# Designing a minibinder against pyrophosphatase PpaX

Target, PpaX from Gammaproteobacteria: MLVILDWDGTVCNSEARIVFCMQRAADRAGLPVLHPEAIGNIIGLGLPEAVSSLFPEASMEQRDSMRQFYADEWLAARSEPLPLFDGVLETLDRLQSDGHQLAVATGKSRRGLNREFEDHGLGALFVASRCADETASKPHPRMLRELLLETGIPVEEAVMVGDTVYDLQMAAALDMAAVGVSYGVHHPERLQACGPSAIIDHFPELLSWPPLVS

Starting binder, 70 residues: QPDSQFVRDLAALLERYRAAVAAGDEEAVDDLEDRIDVLMQFEGPGDLEKLAGLSAEEKLQALIRKYRQQ

Predicted structure:
């Protein structure tokens, strides 16, 4: 099968770094410390609206500083690779050795994904990838349609694996099978509302999903 | 309508980017492109689709236009 993966929140624990950088930026701007849960709710708003939503009582100067400090903290932290979730590398190697093909459909930029591939030495593992700055963004199905076309794999032989309703909705738009992961950005209750084939609590459980058990 | 501080910050980033390119300062260009990518982390699906295929400079110009209308 073609196994199409989201990156952040599915393969890569990028939320921990976003939380870290946001908390450091808030501290530098004299703003309250955030709970990690609040950050999942502001992705997709644009940076100014995200800051205003998190800190509705902040002055304009504090909000301006917060945005600048966040960028500075993120750039300072990029010298270290983002951590992968437990068991990801072993599972990806097993899927490939079992004859499955791997692809990425991510909300990350091409520049960001290329850095992740380089940091982890994973670029050769994936036969294709699509990033948000190259095509229509999730939940629009264009990323998946382009990956199916490039690989020549029919939709019924593909699966989307992701941690947000946007991943599952994107797959549903093509009648593609989807597997949700519970440990990412969205709670399992939200994911279940999209009608995925399964929700898994650990990435290696993907190897036990019947279509991949061959 | 006067530009917001965010729009002024984006315009300053654009001028820094152009200066780095004109100077052939590849390290500064790489750093400034990373700063532009940080801005993309929070943009919504419809806005990211409009940026598909654009250069880093064009992405930044598009963001300036978007936030001037707000």
């Amino acid at each position: 099968m073609l196994v199409i993966l989201d990156w952040d929140g599915t393969v890569c624990n990028s939320e921990a770094r976003i939380v870290f950088c946001m908390q450091r930026a808030a501290d530098r701007a004299g703003l309250p410390v955030l709970h990690p849960e609040a950050i999942g709710n502001i992705i997709g708003l644009g940076l100014p609206e995200a800051v205003s939503s998190l800190f509705p009582e902040a002055s304009m100067e504090q909000r301006d500083s917060m945005r600048q400090f966040y960028a500075d903290e993120w750039l300072a932290a990029r010298s270290e690779p983002l951590p992968l979730f437990d068991g990801v590398l072993e599972t990806l190697d097993r899927l490939q050795s079992d004859g499955h093909q791997l692809a990425v459909a991510t909300g990350k930029s091409r520049r960001g994904l290329n850095r992740e591939f380089e940091d982890h030495g994973l670029g050769a593992l994936f036969v294709a990838s699509r990033c948000a700055d190259e095509t229509a963004s999730k939940p629009h199905p264009r990323m998946l349609r382009e990956l199916l076309l490039e690989t020549g794999i029919p939709v019924e032989e593909a699966v989307m694996v992701g941690d947000t309703v946007y991943d599952l909705q994107m797959a549903a738009a093509l009648d593609m099978a989807a597997v949700g992961v519970s440990y990412g950005v969205h709670h399992p209750e939200r994911l279940q509302a999209c009608g995925p084939s399964a929700i898994i609590d650990h990435f290696p459980e993907l190897l036990s999903w019947p279509p991949l058990v061959s | 309508q006067p530009d917001s501080q965010f729009v002024r910050d984006l315009a300053a980033l654009l001028e820094r980017y152009r200066a780095a390119v004109a100077a052939g300062d590849e390290e500064a260009v790489d750093d400034l492109e990373d700063r532009i990518d940080v801005l993309m982390q929070f943009e919504g699906p419809g806005d990211l689709e409009k940026l598909a295929g654009l250069s880093a400079e064009e992405k930044l110009q598009a963001l300036i236009r978007k936030y001037r209308q707000q």

The target site is mostly helical. It combines a hydrophobic patch around Leu47 and Tyr70, charged residues including Arg67, Asp72, Arg78, Arg111 and Arg115, and a loop from Asp133 to Ser137.

All structures and binding effects here are computed, not measured. Each mutant is made from, and compared with, the best design so far, called the baseline. Substituted residues belong to the binder, and their contact partners to the target.

## The charged face and helix 1

Problem: What does D37G+E49N, in helices 2 and 3, do?

Solution: Predicted binding is essentially unchanged, so the baseline stays. Gly37 gives up a salt bridge to Arg111, while Asn49 trades Ala136 for Tyr166 and a hydrogen bond to the Lys138 backbone. Losses and gains may cancel.

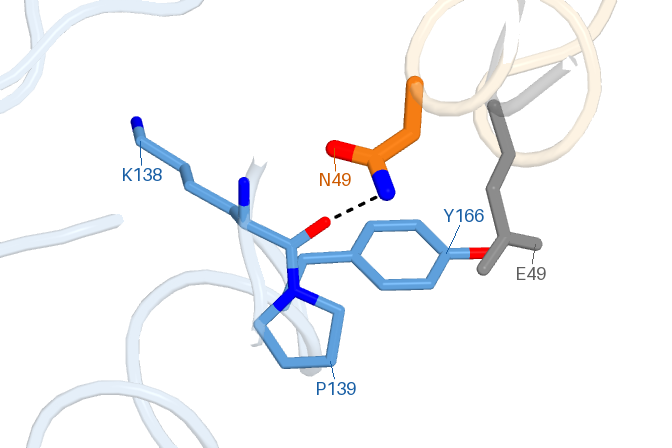
E49N near target Lys138 and Tyr166, with the old side chain gray, the new one orange and target residues blue. Only one of the repeated predictions is pictured each time, with dashes for its possible hydrogen bonds; only those that persist from model to model count as bonds in the text.

Problem: How does D34L+R35E, in helix 2, fare?

Solution: The modelled interaction gets much weaker. Leu34 cannot replace aspartate's salt bridges to Arg78, Arg111 and Arg115. Glu35 loses the bridge to Asp72, an acid it would tend to repel.

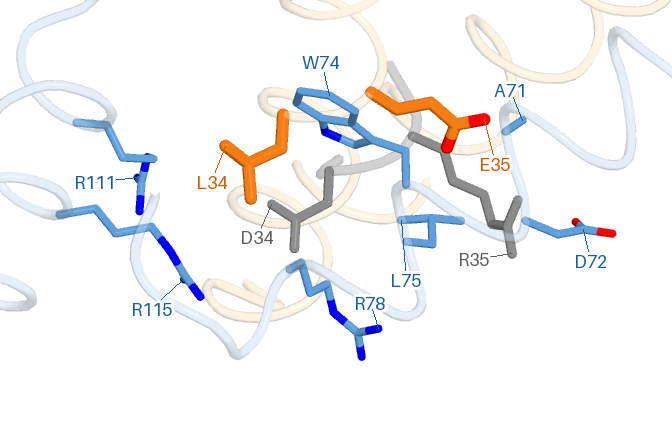
D34L+R35E with target Asp72, Arg78, Arg111 and Arg115.

Problem: What follows from F6L+D37P, in helices 1 and 2?

Solution: Predicted binding is greatly reduced, and no reliable pose emerges. Phe6 lay against Pro48 and Arg67, and Asp37 against Arg111. Since glycine was tolerated at 37 in the first mutant, proline may be disrupting the helix.

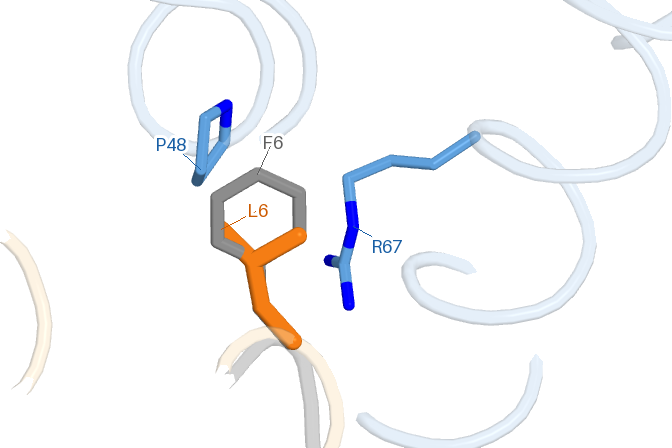
F6L overlaid on the earlier pose, beside target Pro48 and Arg67.

Problem: What about F6M+L32A, in the same helices?

Solution: It is expected to enhance affinity and becomes the baseline. Flexible Met6 keeps Arg67 and exchanges Pro48 for Asp64. Position 32 has no stable contact before or after. The binder shifts, settling its Leu39 against Arg67 and Ala71, which may explain the gain, though neither substitution is tested alone.

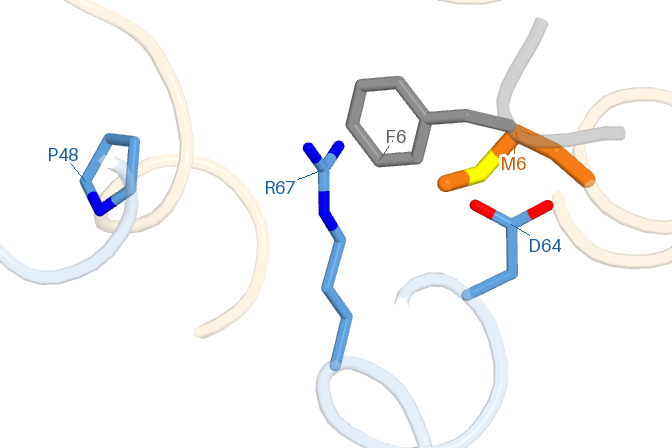
F6M with target Pro48, Asp64 and Arg67.

## The hydrophobic patch

Problem: How does D30E+F42W, in helix 2, compare?

Solution: Predicted binding is reduced. Glu30 keeps a backbone hydrogen bond to Arg111 but loses the salt bridge. Trp42 retains Leu47 and Tyr70 and reaches further hydrophobic residues, including Met22, but leaves Val51 and Arg67.

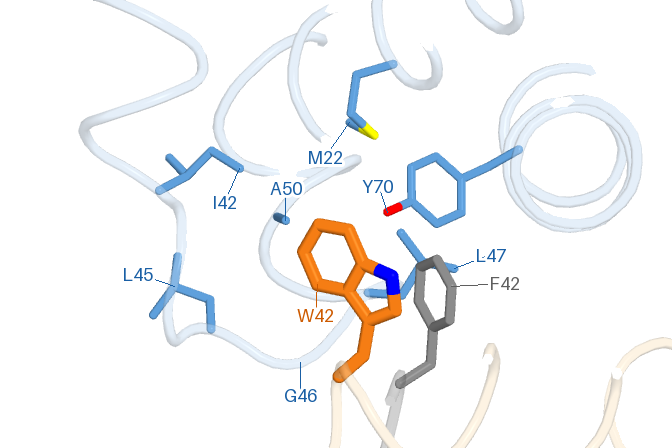
F42W with target Met22, Leu47 and Tyr70.

Problem: What happens with F42W+G44N, which includes a loop position?

Solution: The modelled interaction gets stronger, and this mutant becomes the baseline. Trp42 keeps phenylalanine's partners, Leu47, Val51, Arg67 and Tyr70, and adds Met22 and Met66. Asn44, like glycine, only grazes Pro48. The larger ring plausibly fills the patch better, but the previous mutant shows that its placement and the accompanying substitution may matter.

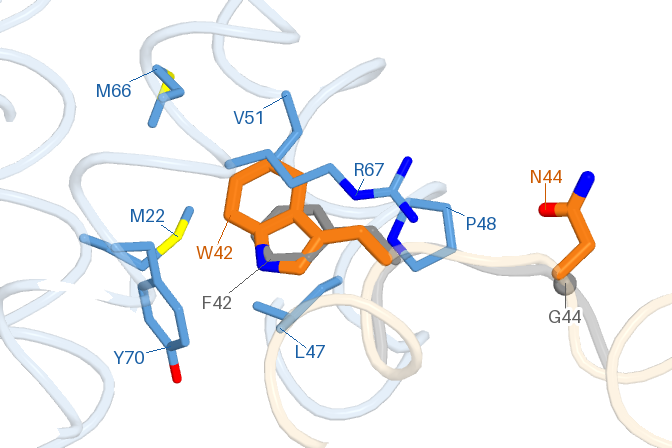
F42W+G44N with target Met22, Leu47, Pro48, Val51, Met66 and Tyr70.

Problem: What is the effect of R35E+W42L, in helix 2?

Solution: It is predicted to be strongly deleterious. Glu35 loses the Asp72 salt bridge and hydrogen bonds to Gln68. In a shifted pose, the smaller Leu42 lies toward Gly46, abandoning Met22, Val51, Met66 and Arg67.

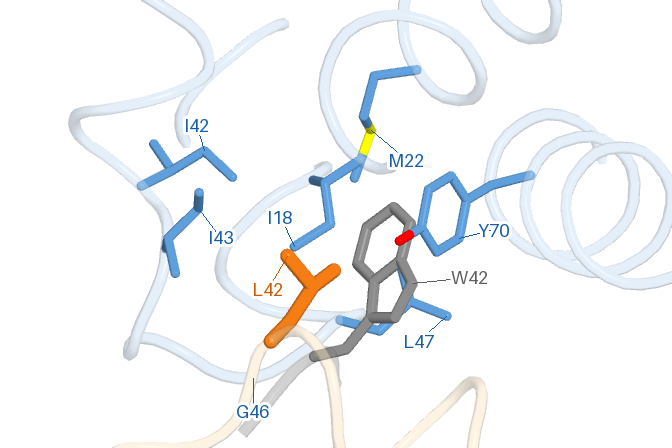
W42L, with the old binder overlaid on the new pose, near target Met22, Gly46, Leu47 and Tyr70.

## Helix 2 and its neighbours

Problem: How does D30R+Q41V, in helix 2, fare?

Solution: Predicted affinity falls sharply. Arg30 loses both bonds to Arg111, probably through like-charge repulsion. Val41 packs against Leu47, which glutamine only brushed, but the pair remains unfavorable.

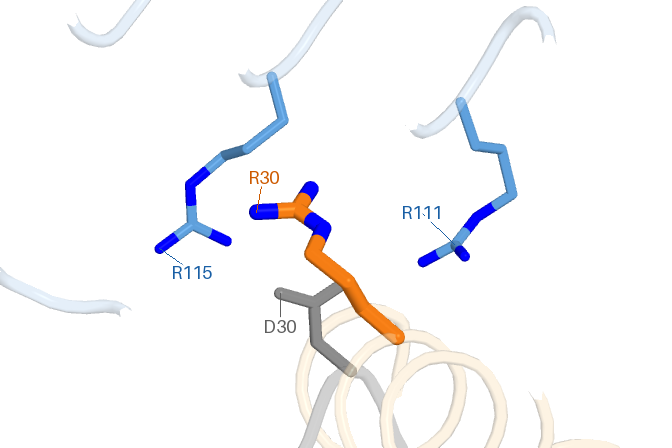
D30R near target Arg111 and Arg115.

Problem: What does the conservative pair E33D+L39I, in helix 2, do?

Solution: The modelled interaction weakens greatly. The shorter Asp33 touches Arg111 without forming glutamate's salt bridge. Ile39, branched nearer the backbone, loses leucine's contacts with Arg67 and Ala71. Reach and shape seem to matter even when chemistry is preserved.

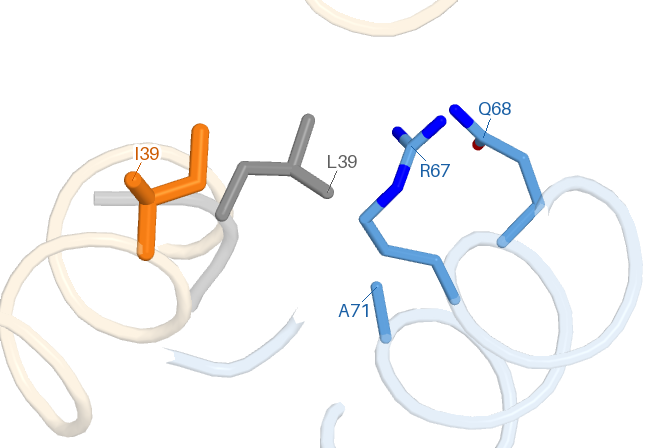
L39I with target Arg67, Gln68 and Ala71.

Problem: What follows from D30W+E49I, in helices 2 and 3?

Solution: It is expected to reduce affinity substantially. Uncharged Trp30 loses both bonds to Arg111. Ile49 leaves Ala136, and its side chain cannot replace glutamate's hydrogen bond to the Ser137 backbone.

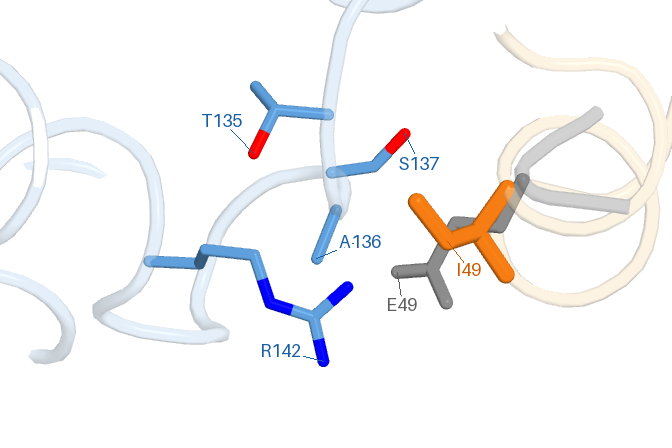
E49I near target Ala136 and Ser137.

Problem: What about D9H+E43W, in helix 1 and the loop after helix 2?

Solution: Predicted binding is much reduced. His9 stays against Gln68 and removes a like-charge approach to Asp64, but Trp43 forfeits a salt bridge to Arg67. Binder Arg35 also loses its hydrogen bonds to Gln68.

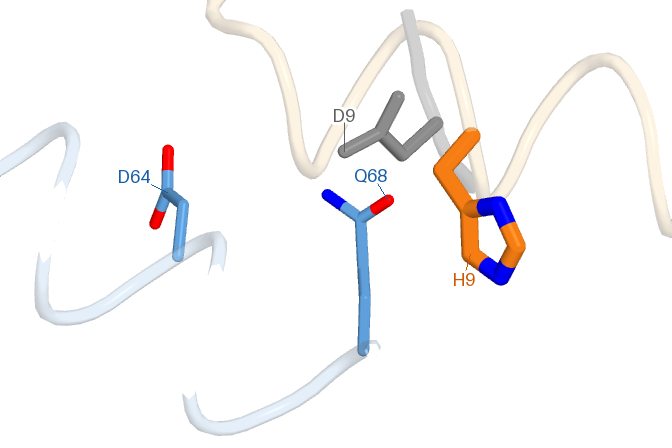
D9H with target Asp64 and Gln68.

Problem: How does D31A+Q41R, in helix 2, compare?

Solution: The pair is predicted to be highly deleterious. Ala31 cannot form aspartate's salt bridge to Arg78. Arg41, like glutamine, merely skims the hydrophobic patch, offering little in return.

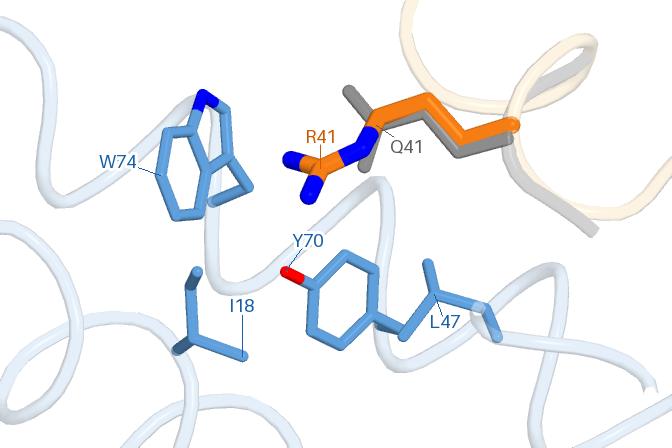
Q41R near target Leu47, Tyr70 and Trp74.

## Helices 3 and 4 and the polar rim

Problem: What is the effect of D30T+L63N, in helices 2 and 4?

Solution: Predicted binding drops steeply, and the pose moves. Thr30 loses both bonds to Arg111. Leu63 hardly touched Arg67, so any cost of polar asparagine may arise within the binder's own packing.

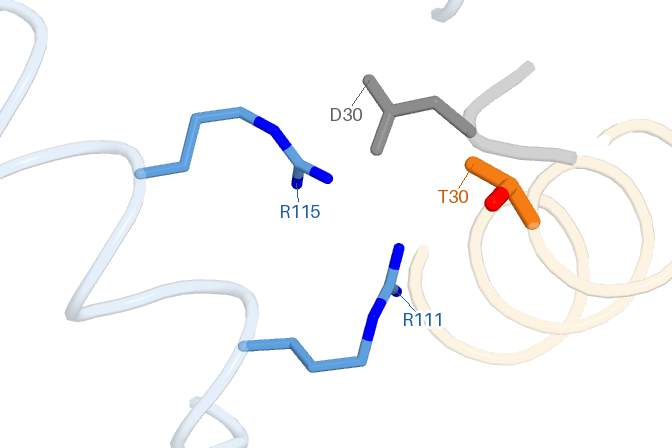
D30T near target Arg111 and Arg115.

Problem: What happens with K59G+Y67W, in helix 4?

Solution: The modelled interaction becomes far weaker. Gly59 removes the salt bridge to Asp133 and may loosen the helix. Trp67 reaches target Glu49, where tyrosine only brushed target Arg67, but the shifted binder loses Asp30's bonds to Arg111.

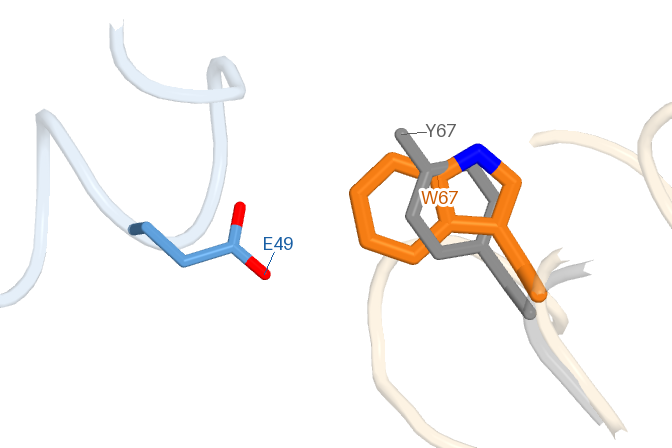
Y67W, with the old binder overlaid on the new pose, beside target Glu49.

Problem: How does E33Y+P45S, in helices 2 and 3, fare?

Solution: A large loss of affinity is expected. Tyr33 rests against Arg111 but has no charge to pair with it. Ser45 hydrogen-bonds to Tyr166, whereas proline grazed Ser137, yet the binder moves and its Arg35 loses the bonds to Gln68.

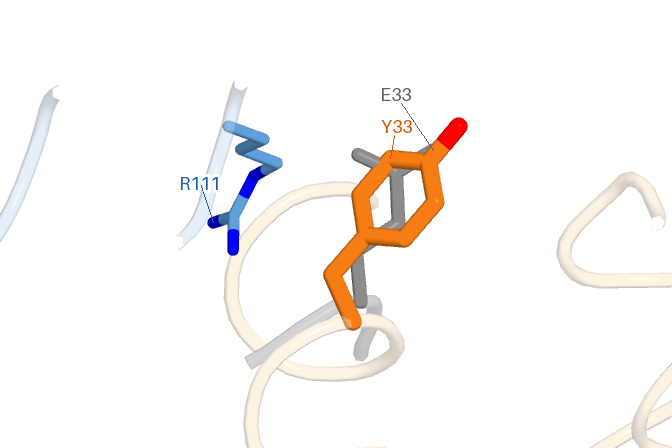
E33Y, with the old binder overlaid on the new pose, beside target Arg111.

Problem: What does D31W+R35N, in helix 2, do?

Solution: Predicted binding is severely reduced, with no trustworthy pose to inspect. Both replacements are uncharged, so losing the salt bridges from Asp31 to Arg78 and from Arg35 to Asp72 is a plausible cause.

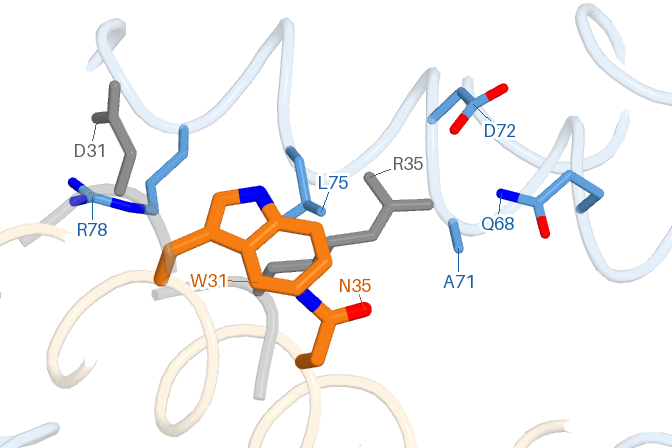
D31W+R35N with target Gln68, Asp72 and Arg78.

Problem: What about E33A+E43L, in helix 2 and the following loop?

Solution: It is predicted to be deleterious. Ala33 still touches Arg111 but without a salt bridge, while Leu43 loses the bridge to Arg67. The contacts do not explain why the loss is milder than for other mutants at these positions.

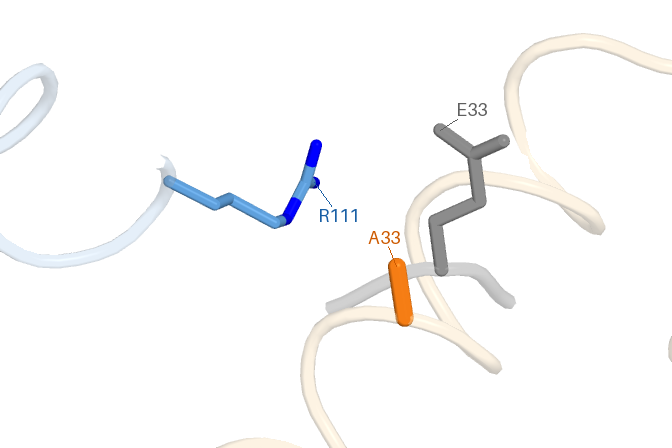
E33A beside target Arg111.

Problem: What follows from E33P+E43D, at the same positions?

Solution: The modelled interaction gets much weaker. Pro33 touches Arg111 without a salt bridge and may distort the helix. Asp43 keeps its charge but, in the shifted pose, skims target residues 44 to 46 instead of pairing with Arg67.

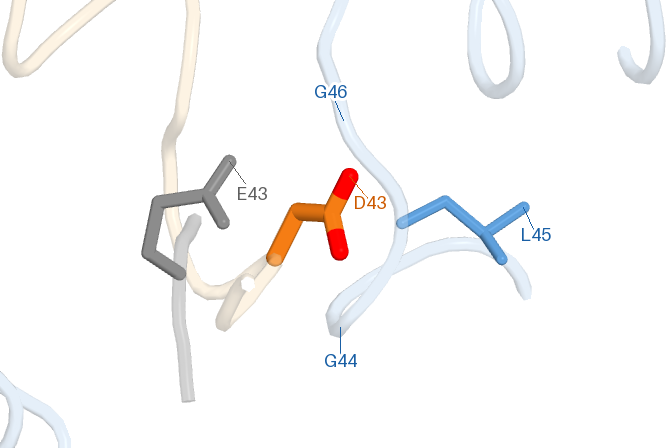
E43D, with the old binder overlaid on the new pose, near target Gly44, Leu45 and Gly46.

## What PpaX asks of a binder

The best design carries F6M+L32A+F42W+G44N. Its modelled interface is confident, and its predicted binding is greatly improved over the start.

Final sequence: QPDSQMVRDLAALLERYRAAVAAGDEEAVDDAEDRIDVLMQWENPGDLEKLAGLSAEEKLQALIRKYRQQ

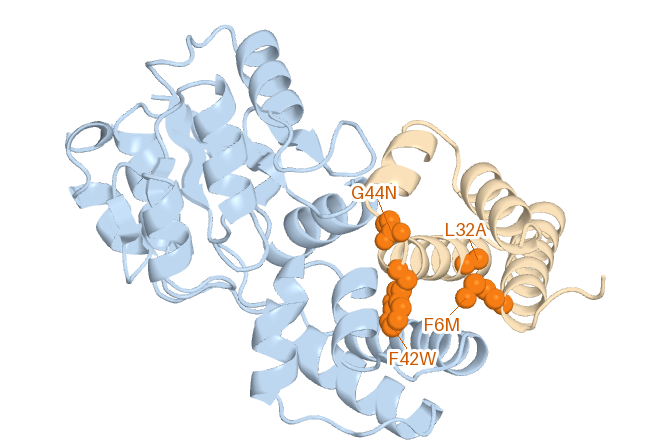
The final complex, with the target pale blue, the binder pale orange and side chains that differ from the start as orange spheres.

Because substitutions came in pairs, preferences at single positions remain inferences. The predictions favor a helix 2 that matches the target's charges. Binder Asp30 and Glu33 pair with Arg111, Asp31 with Arg78, and Asp34 with both plus Arg115. Binder Arg35 supplies the positive charge for Asp72 and hydrogen-bonds to Gln68.

They also favor a large aromatic at 42, with tryptophan seated among target Met22, Leu47, Val51, Met66 and Tyr70, supported by binder Val38 and Leu39. At the edges, binder Met6 lies against Asp64, Glu43 pairs with Arg67, and Lys59 pairs with Asp133.

Avoid neutralizing or reversing these charges, shrinking residue 42, or putting proline in helix 2. Even swaps between aspartate and glutamate at 30, 33 and 43 lose their modelled salt bridges, so side-chain length appears to matter alongside charge.